The target is the HTH-type transcriptional regulator yhjB from Alphaproteobacteria.

Target sequence: MLDQVVESWHHPVELHPVMPKPVAGLTVSQERVALLTERQKDVMRMLADGLINKQIAHRLDISVATVKTHIAAAVRRMRAKNRIHAVAMLIRAEGGC

Starting antibody Fv: VH: QITLKESGPTLVKPTQTLTLTCTFSGFSLSTSSNSVSWIRQPPGKALEWLASIFSFIPNSYNPSLKSRLTVTKDTSKNQVVLTMTNMDPVDTATYYCARKSGGPFDYWGQGTLVTVSS VL: DIQMTQSPSSLSTSVGDRVTITCRASQDILGILAWYQQKPGKAPKLLIYDADKLESGVASRFSGSGSGTDFTFTISSLQPEDVATYFCQQLLDDPTTFGQGTKLEIK

Predicted complex (target, then binder):
Amino acid sequence: MLDQVVESWHHPVELHPVMPKPVAGLTVSQERVALLTERQKDVMRMLADGLINKQIAHRLDISVATVKTHIAAAVRRMRAKNRIHAVAMLIRAEGGC
Amino acid sequence: QITLKESGPTLVKPTQTLTLTCTFSGFSLSTSSNSVSWIRQPPGKALEWLASIFSFIPNSYNPSLKSRLTVTKDTSKNQVVLTMTNMDPVDTATYYCARKSGGPFDYWGQGTLVTVSS
Amino acid sequence: DIQMTQSPSSLSTSVGDRVTITCRASQDILGILAWYQQKPGKAPKLLIYDADKLESGVASRFSGSGSGTDFTFTISSLQPEDVATYFCQQLLDDPTTFGQGTKLEIK
């Protein structure tokens, strides 16, 4: 298991204060993922599937610094506590159970 | 405890389609950062990656074999299925399924030898 | 595709000796390299990831180093149970590719 990925997968302890109510038919996580740009969704899906920043950068033909910028922007737009929490929300929004 | 096991025919005739199933436990392909890959090893030769299937991103395939390969998953059964068309004796190999979670392949099945006899 | 070339292809040495196996990538792989041990009839076992990090439960006599395109795998003191074939793998890009292997034997 890669140390970077393992260390990034700590379960969040607490969500950010006051989240909007889900719209009918959508969970809170689905609403938060809907706020992302398509590029941000692509990056977050790669993170959720265990790709590390270097692999994502290579696939998208961009710098690692730019990947980190996309992740930070996605975390902010989802109003997530940190990247681990953002990934958990994406998994809840797009996965089962 | 994470385990994987390959199952399917051990003998296939040239031109036939090979279907192998990987049954796994201890992780999920719908709610976690796992992926499952199919990797083969001809007798006495190097490992060759065939395909990967993920929870959230599209499947990936070895470009040299892509027209012959399909992987699918059934997340309710914890199974991944490899289909490889138009088998040839050069495809004789041990076929493995293996898991990774953001890294190298840390868990492997025992492998199943598939012989393609002319 | 990124080609991985190992040397030597085989090696015969004595218990207690230091073993060195090298792996060269056809382009910079940013340190995203793993080493595996494979015994006859068995699946590969992960030993080293990220070029120099020891997998949990793996003996400390195994180590890895290198960067860019040139990587080295070392067994500090060969033990009888280390007889196996060793493979490197790049995981930077698809298709992920493996070295051809180094068969290690005891004299």

Each chain is numbered sequentially, with H: and L: marking the antibody's heavy and light chains and no prefix marking the target. All structures and effects on binding are computed estimates, not measurements.

## Design 1: H:S32G

H:S32G removes the side chain of H:Ser32, a CDR-H1 residue in faint contact with Ala48 and Ile91. Predicted affinity is higher than for the starting Fv, and this design becomes the reference, on which further mutations are made and against which they are judged. The glycine grazes Ala48 and Asp49, while neighbouring H:Ser33 gains a backbone-to-backbone hydrogen bond with Ala48. A small adjustment of the loop probably allows this bond and may account for the gain.

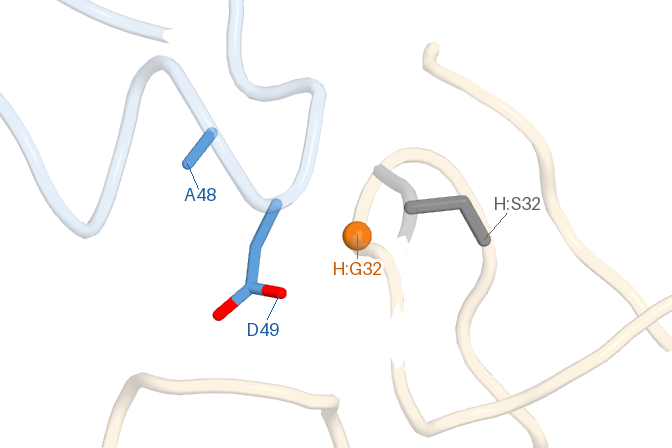
H:S32G beside Ala48 and Asp49, with the old side chain in gray, the new one in orange and target residues in blue. Only one of the repeated predictions is pictured each time, with dashes for its possible hydrogen bonds; the discussion ignores those that don't recur across predictions.

## Design 2: H:G32L

H:G32L puts leucine in place of the new glycine, at the edge of Ala48 and Asp49. The result is a much lower predicted affinity, so glycine stays. No reliable binding arrangement emerges. The branched, hydrophobic side chain may be awkward to accommodate so close to the target helix.

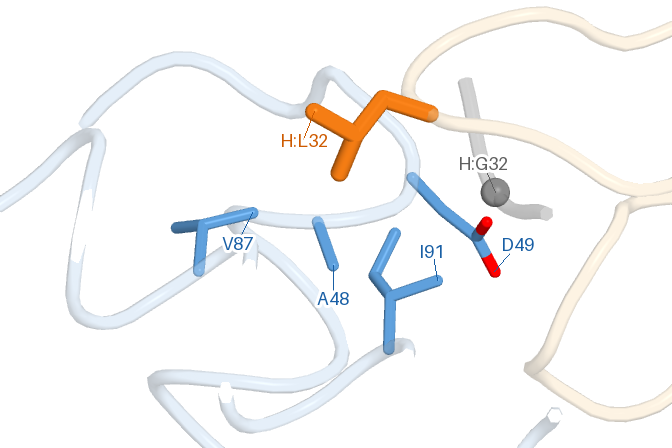
H:G32L with Ala48, Asp49, Val87 and Ile91 of the target.

## Design 3: H:N34K

H:Asn34 of CDR-H1 has only marginal contact with Asp49, and H:N34K gives it a positive charge. Predicted affinity is higher, and the mutation joins H:S32G in the reference. The lysine also only brushes Asp49, so direct contacts do not explain the gain. Longer-range attraction to that carboxylate is one possibility.

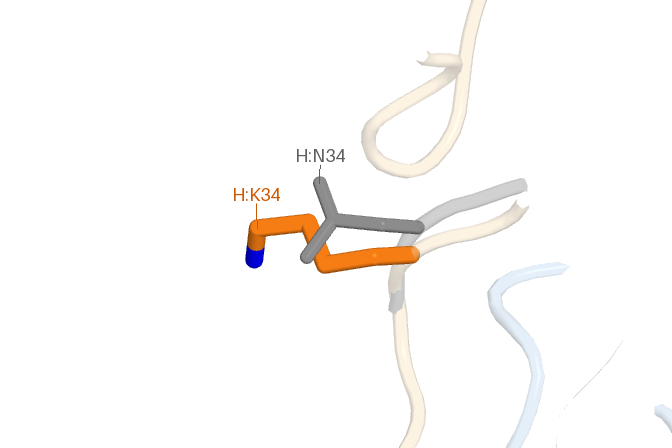
The site of H:N34K, with no target residue near enough to be drawn.

## Design 4: L:D94P

In CDR-L3, L:Asp94 forms a salt bridge with Arg59. With L:D94P, predicted affinity is far lower than that of the reference, which keeps its aspartate. Proline rests against Arg59 but cannot pair with its charge. Loss of the salt bridge is the likely cause, perhaps compounded by the constraint proline places on the backbone.

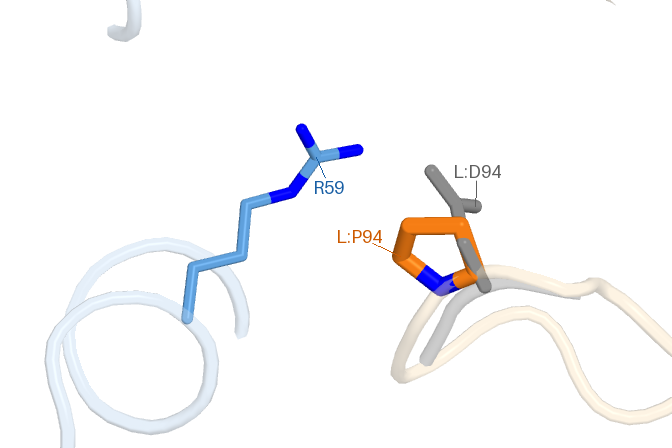
L:D94P next to Arg59 of the target.

## Design 5: H:F56L

H:F56L alters a CDR-H2 residue with many neighbours. H:Phe56 lies against Arg45, Ala48, Asp49, Leu90, Ile91, Glu94 and Gly95, and its backbone hydrogen-bonds to Asp49. Predicted affinity is lower, and the mutation is dropped. Leucine preserves the hydrogen bond and part of the packing but loses Ala48, Ile91 and Gly95. It appears to offer suitable hydrophobic character with too little surface to span the site.

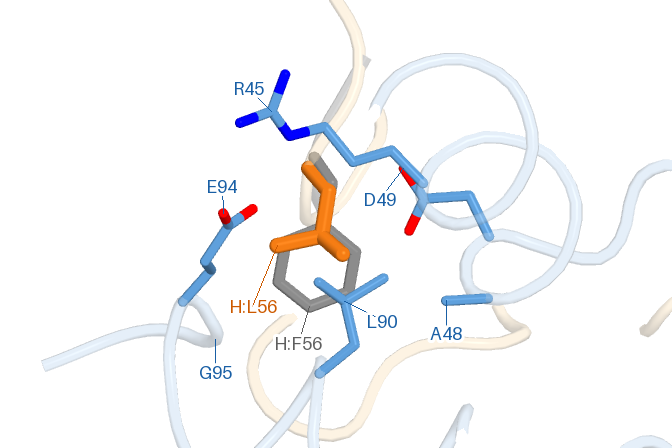
H:F56L among Arg45, Ala48, Asp49, Leu90, Glu94 and Gly95, with the old binder superimposed on the new pose.

## Design 6: L:I32E

L:Ile32 of CDR-L1 sits against Ile52 and Lys54, and L:I32E makes it acidic. This design has a much lower predicted affinity and is set aside. The glutamate contacts Lys54 and forms a salt bridge with it, and L:Leu92 also reaches Lys54, but the packing with Ile52 is gone. The new ion pair probably cannot repay the lost hydrophobic contact and the cost of stripping water from a carboxylate.

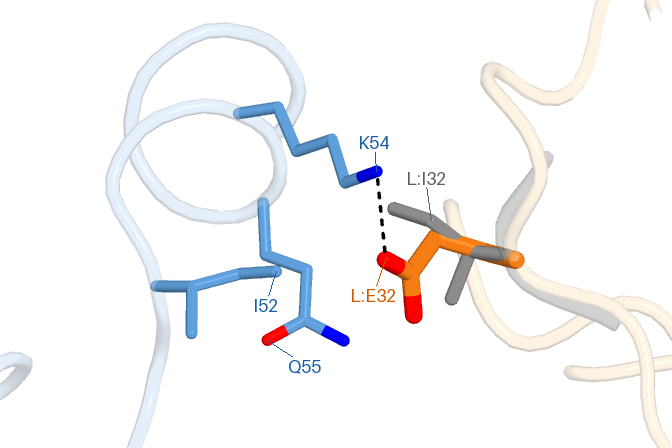
L:I32E with target residues Ile52, Lys54 and Gln55.

## Design 7: H:F56H

H:F56H substitutes an imidazole for the phenyl ring that lies between Ala48 and Asp49 on one helix and Leu90 and Ile91 on another. Predicted affinity is far lower, leaving the reference as it is. The variant cannot be placed on the target with confidence. Histidine is aromatic, but presumably too small and polar for this surface.

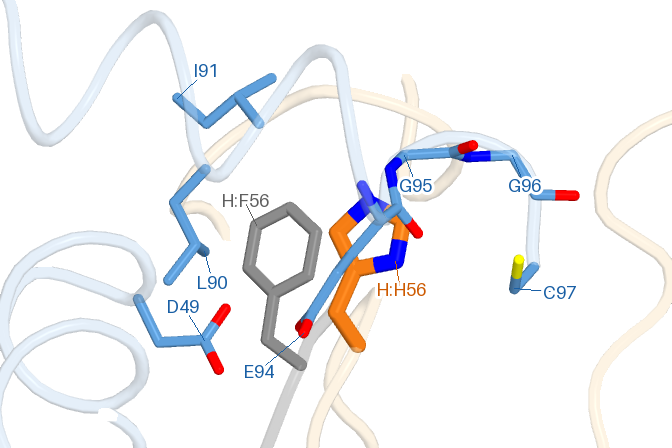
H:F56H overlaid on the reference pose, near Asp49, Leu90, Ile91, Glu94 and Gly95.

## Design 8: H:I57V

H:Ile57 in CDR-H2 contacts Arg45 and Met46 and makes a backbone hydrogen bond to Asp49. H:I57V shortens it by one carbon. Predicted affinity comes out much lower, and isoleucine is retained. Valine keeps all these interactions and also lies against Asp49, while H:Thr31 picks up a contact with Pro17. The contacts do not account for so large a loss, although a looser fit against Met46 is conceivable.

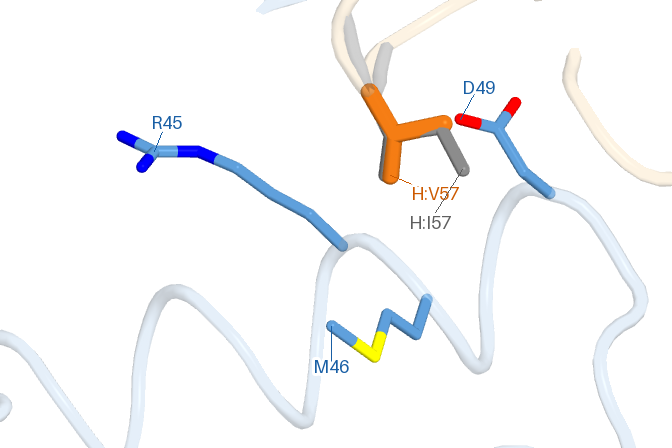
H:I57V beside Arg45, Met46 and Asp49, with the old binder superimposed on the new pose.

## Design 9: H:T31I

H:T31I replaces H:Thr31, a CDR-H1 residue that just reaches Ile91, with a more hydrophobic one. Predicted affinity is essentially unchanged, and the reference stands. Isoleucine makes the same glancing contact, probably too slight to bury much of the added nonpolar surface.

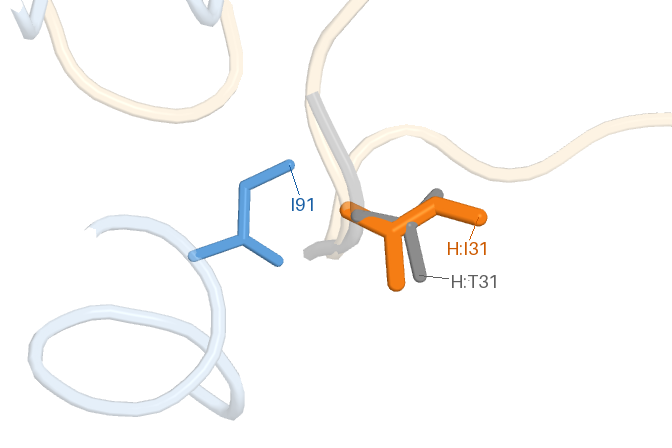
H:T31I near Ile91 of the target.

## Design 10: H:F56T

H:F56T places a short, β-branched side chain where the phenyl ring bridges the helices carrying Ala48 and Leu90. A far lower predicted affinity follows, and the mutation is not kept. The modelled complex is too uncertain for its contacts to be read. Threonine most likely leaves much of the ring's space empty.

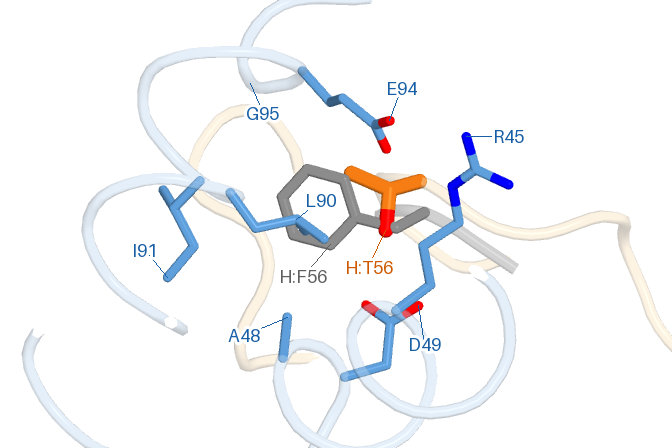
H:F56T overlaid on the reference pose, among Arg45, Ala48, Asp49, Leu90, Ile91, Glu94 and Gly95.

## Design 11: L:L92Y

L:Leu92 of CDR-L3 leans on His58, and L:L92Y exchanges it for a larger, aromatic residue. Relative to the reference, predicted affinity is much lower, so leucine remains. No dependable pose is obtained. Tyrosine can stack with histidine in other settings, but here its long, rigid side chain may not fit.

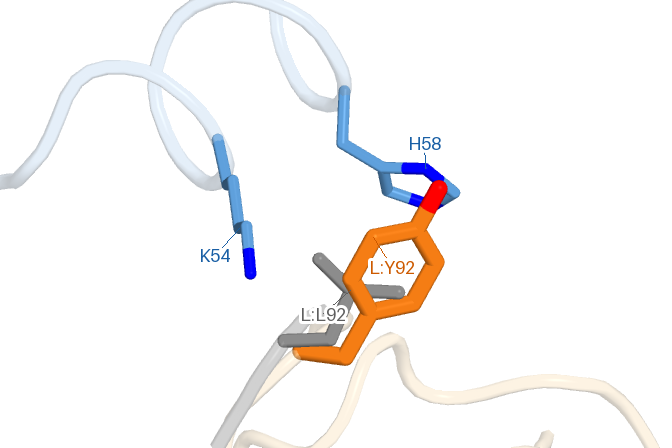
L:L92Y overlaid on the reference pose, with Lys54 and His58.

## Design 12: L:D94W

L:D94W replaces the aspartate paired with Arg59 by tryptophan. Predicted affinity is far lower, and the design is discarded. The indole only skims Arg59, so any cation–π attraction appears to be a poor substitute for the salt bridge. Together with L:D94P, this suggests that the position depends on its negative charge.

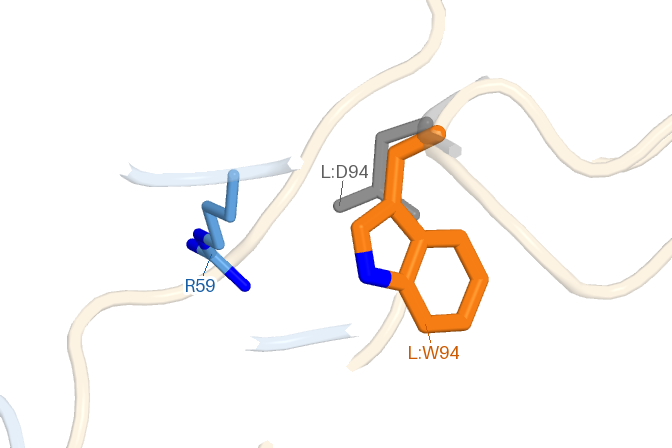
L:D94W next to Arg59 of the target.

## Design 13: H:T31N

H:T31N introduces an amide where threonine lightly touches Ile91. The design is about level with the reference in predicted affinity and is not carried forward. Asparagine has the same marginal contact with Ile91. Since polar and nonpolar replacements fare alike, this side chain probably contributes little to recognition.

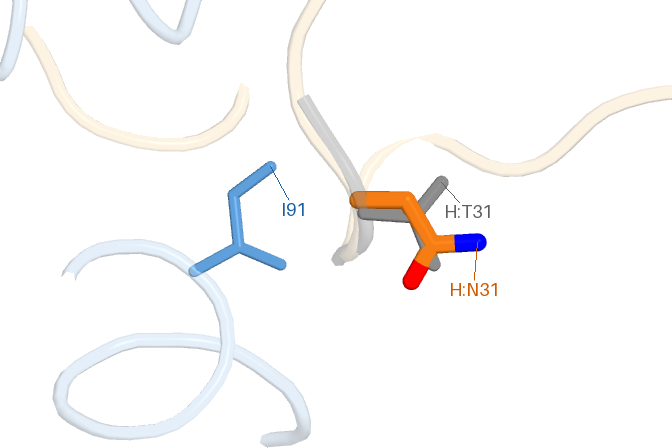
H:T31N near Ile91 of the target.

## Design 14: H:F56Y

H:F56Y adds a hydroxyl to the ring that contacts Arg45, Ala48, Asp49, Leu90, Ile91, Glu94 and Gly95. Predicted affinity is much lower, and the reference keeps phenylalanine. The antibody shifts on the target, and tyrosine retains only the packing with Ala48, Asp49 and Ile91 and the backbone bond to Asp49. The site seems to lack either room or a polar partner for the hydroxyl.

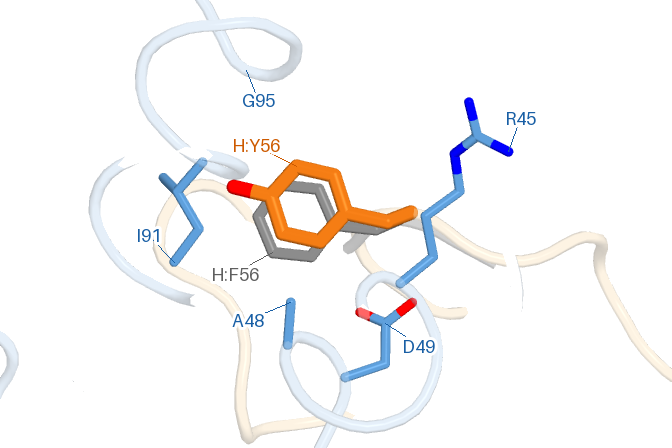
H:F56Y with Arg45, Ala48, Asp49, Ile91 and Gly95, the old binder being superimposed on the new pose.

## Design 15: H:G102L

H:Gly102 in CDR-H3 lies just within reach of Gly50, in a target loop. H:G102L adds a hydrophobic side chain there. Predicted affinity is lower, and glycine is kept. Leucine does settle against Gly50, so the added contact does not explain the result. It may be outweighed by strain in a loop that needs the conformational freedom of glycine.

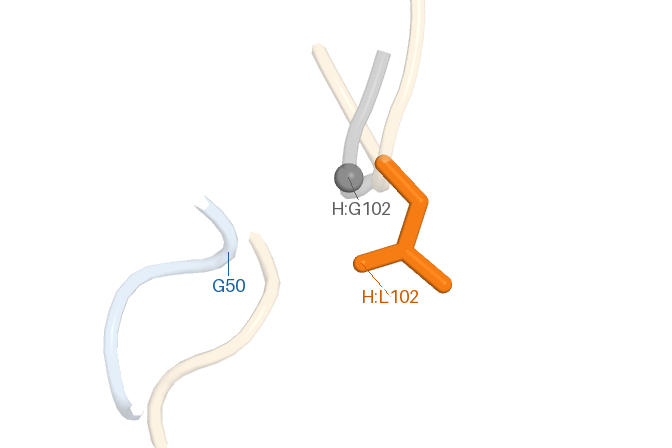
H:G102L beside Gly50 of the target.

## Design 16: H:G32K

H:G32K places a long, charged side chain on the glycine that grazes Ala48 and Asp49. Predicted affinity stays about the same, and the reference is retained. Lysine makes only faint contact with Ile91. H:Ser33 now bonds to the Ala48 backbone through its side chain instead of its main chain, and H:Phe54 gains contact with Leu51.

Size alone therefore cannot explain the result with leucine, and the flexible, unbranched lysine may simply move aside. Both the glycine and lysine designs have a hydrogen bond from H:Ser33 to Ala48, which may be what matters.

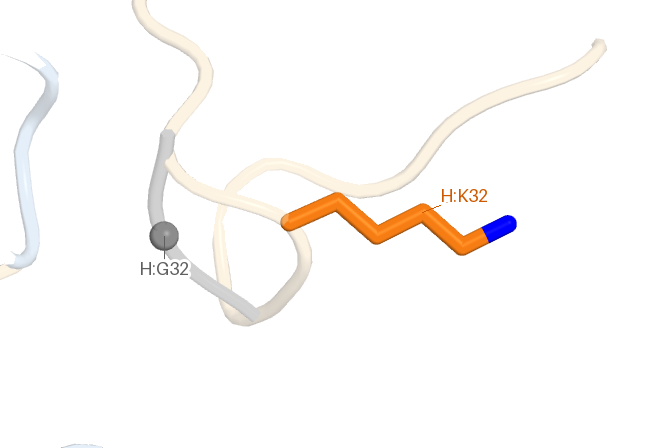
H:G32K with the old binder superimposed on the new pose and no target residue near enough to be drawn.

## Design 17: H:F56N

H:F56N puts a small amide in place of the ring lodged against Ala48, Leu90, Ile91 and their neighbours. The variant has a far lower predicted affinity and is not adopted. Its position on the target is poorly defined. Like histidine and threonine, asparagine probably supplies too little nonpolar surface while bringing polar groups that are costly to bury.

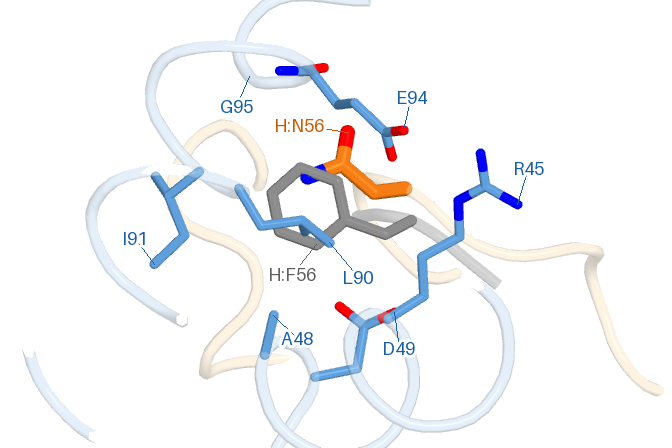
H:F56N overlaid on the reference pose, among Arg45, Ala48, Asp49, Leu90, Ile91, Glu94 and Gly95.

## Design 18: H:S30F

In the reference, H:Ser30 of CDR-H1 has slight contacts with Ile91, Gly95 and Gly96, near the target's C-terminus. H:S30F gives it an aromatic ring. Predicted affinity is higher, and this design becomes the reference. Phenylalanine touches the same three residues just as lightly, while the antibody's placement shifts. The local contacts offer no clear explanation, though the altered placement may contribute.

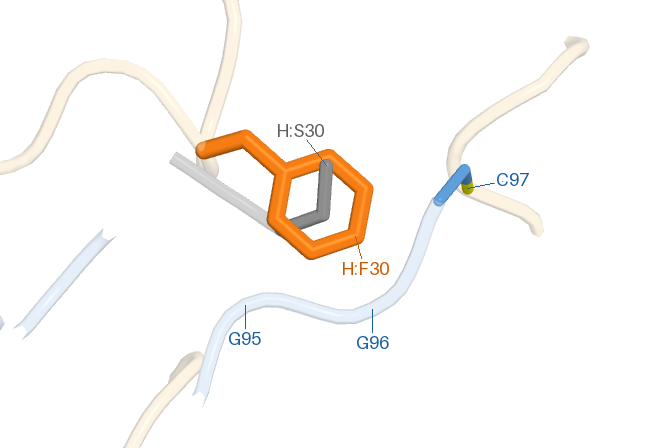
H:S30F with target residues Gly95, Gly96 and Cys97.

## The resulting Fv and its interface

The best design of the series is H:S30F+H:S32G+H:N34K. Its predicted affinity is much higher than that of the starting Fv, and its interface is modelled with moderate confidence.

Final sequence: VH: QITLKESGPTLVKPTQTLTLTCTFSGFSLFTGSKSVSWIRQPPGKALEWLASIFSFIPNSYNPSLKSRLTVTKDTSKNQVVLTMTNMDPVDTATYYCARKSGGPFDYWGQGTLVTVSS VL: DIQMTQSPSSLSTSVGDRVTITCRASQDILGILAWYQQKPGKAPKLLIYDADKLESGVASRFSGSGSGTDFTFTISSLQPEDVATYFCQQLLDDPTTFGQGTKLEIK

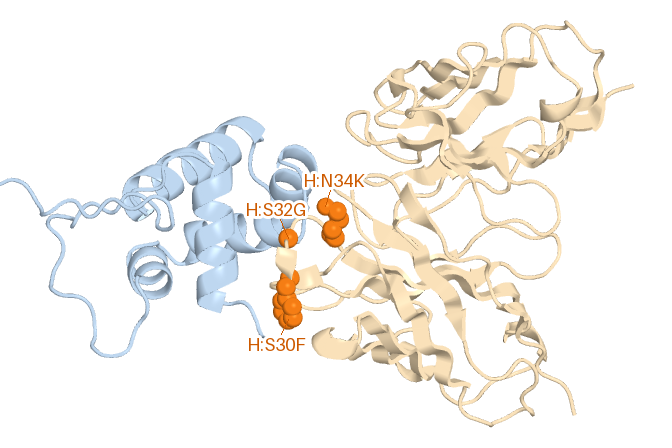
The whole final complex, with the target in pale blue, the antibody in pale orange and the side chains that differ from the start as orange spheres.

The predictions favor a binder anchored by CDR-H2 around Asp49. That aspartate accepts backbone hydrogen bonds from H:Ser55, H:Phe56 and H:Ile57, with H:Phe54 packed against it. Position H:56 is best served by an unsubstituted phenyl ring. Leucine is the least damaging replacement tried, whereas smaller polar residues and even tyrosine give much lower predicted affinity. Next to it, the surface of Arg45 and Met46 is matched far better by isoleucine at H:57 than by valine.

On the light chain, the predictions favor aliphatic side chains at L:Ile32 and L:Leu92, against Lys54 and His58 respectively, and a carboxylate at L:Asp94 opposite Arg59. Hydrogen bonds from the backbones of L:Leu30 and L:Leu91 to Lys54 and Gln55, and from L:Asp93 to His58, complete this patch, although no mutation tests them. The changes to avoid are an acid at L:32, a tyrosine at L:92 and loss of the charge at L:94.

The predicted gains all lie in CDR-H1, at residues that scarcely meet the target. The favored combination is phenylalanine at H:30, lysine at H:34 and a residue at H:32 that lets H:Ser33 bond to Ala48, with glycine and lysine about equal. Position H:31 tolerates both replacements tried, while leucine is disfavored at H:32 and at H:102. For this target, the predictions favor preserving the closely fitted side chains and the Arg59 salt bridge while varying the loop at the rim.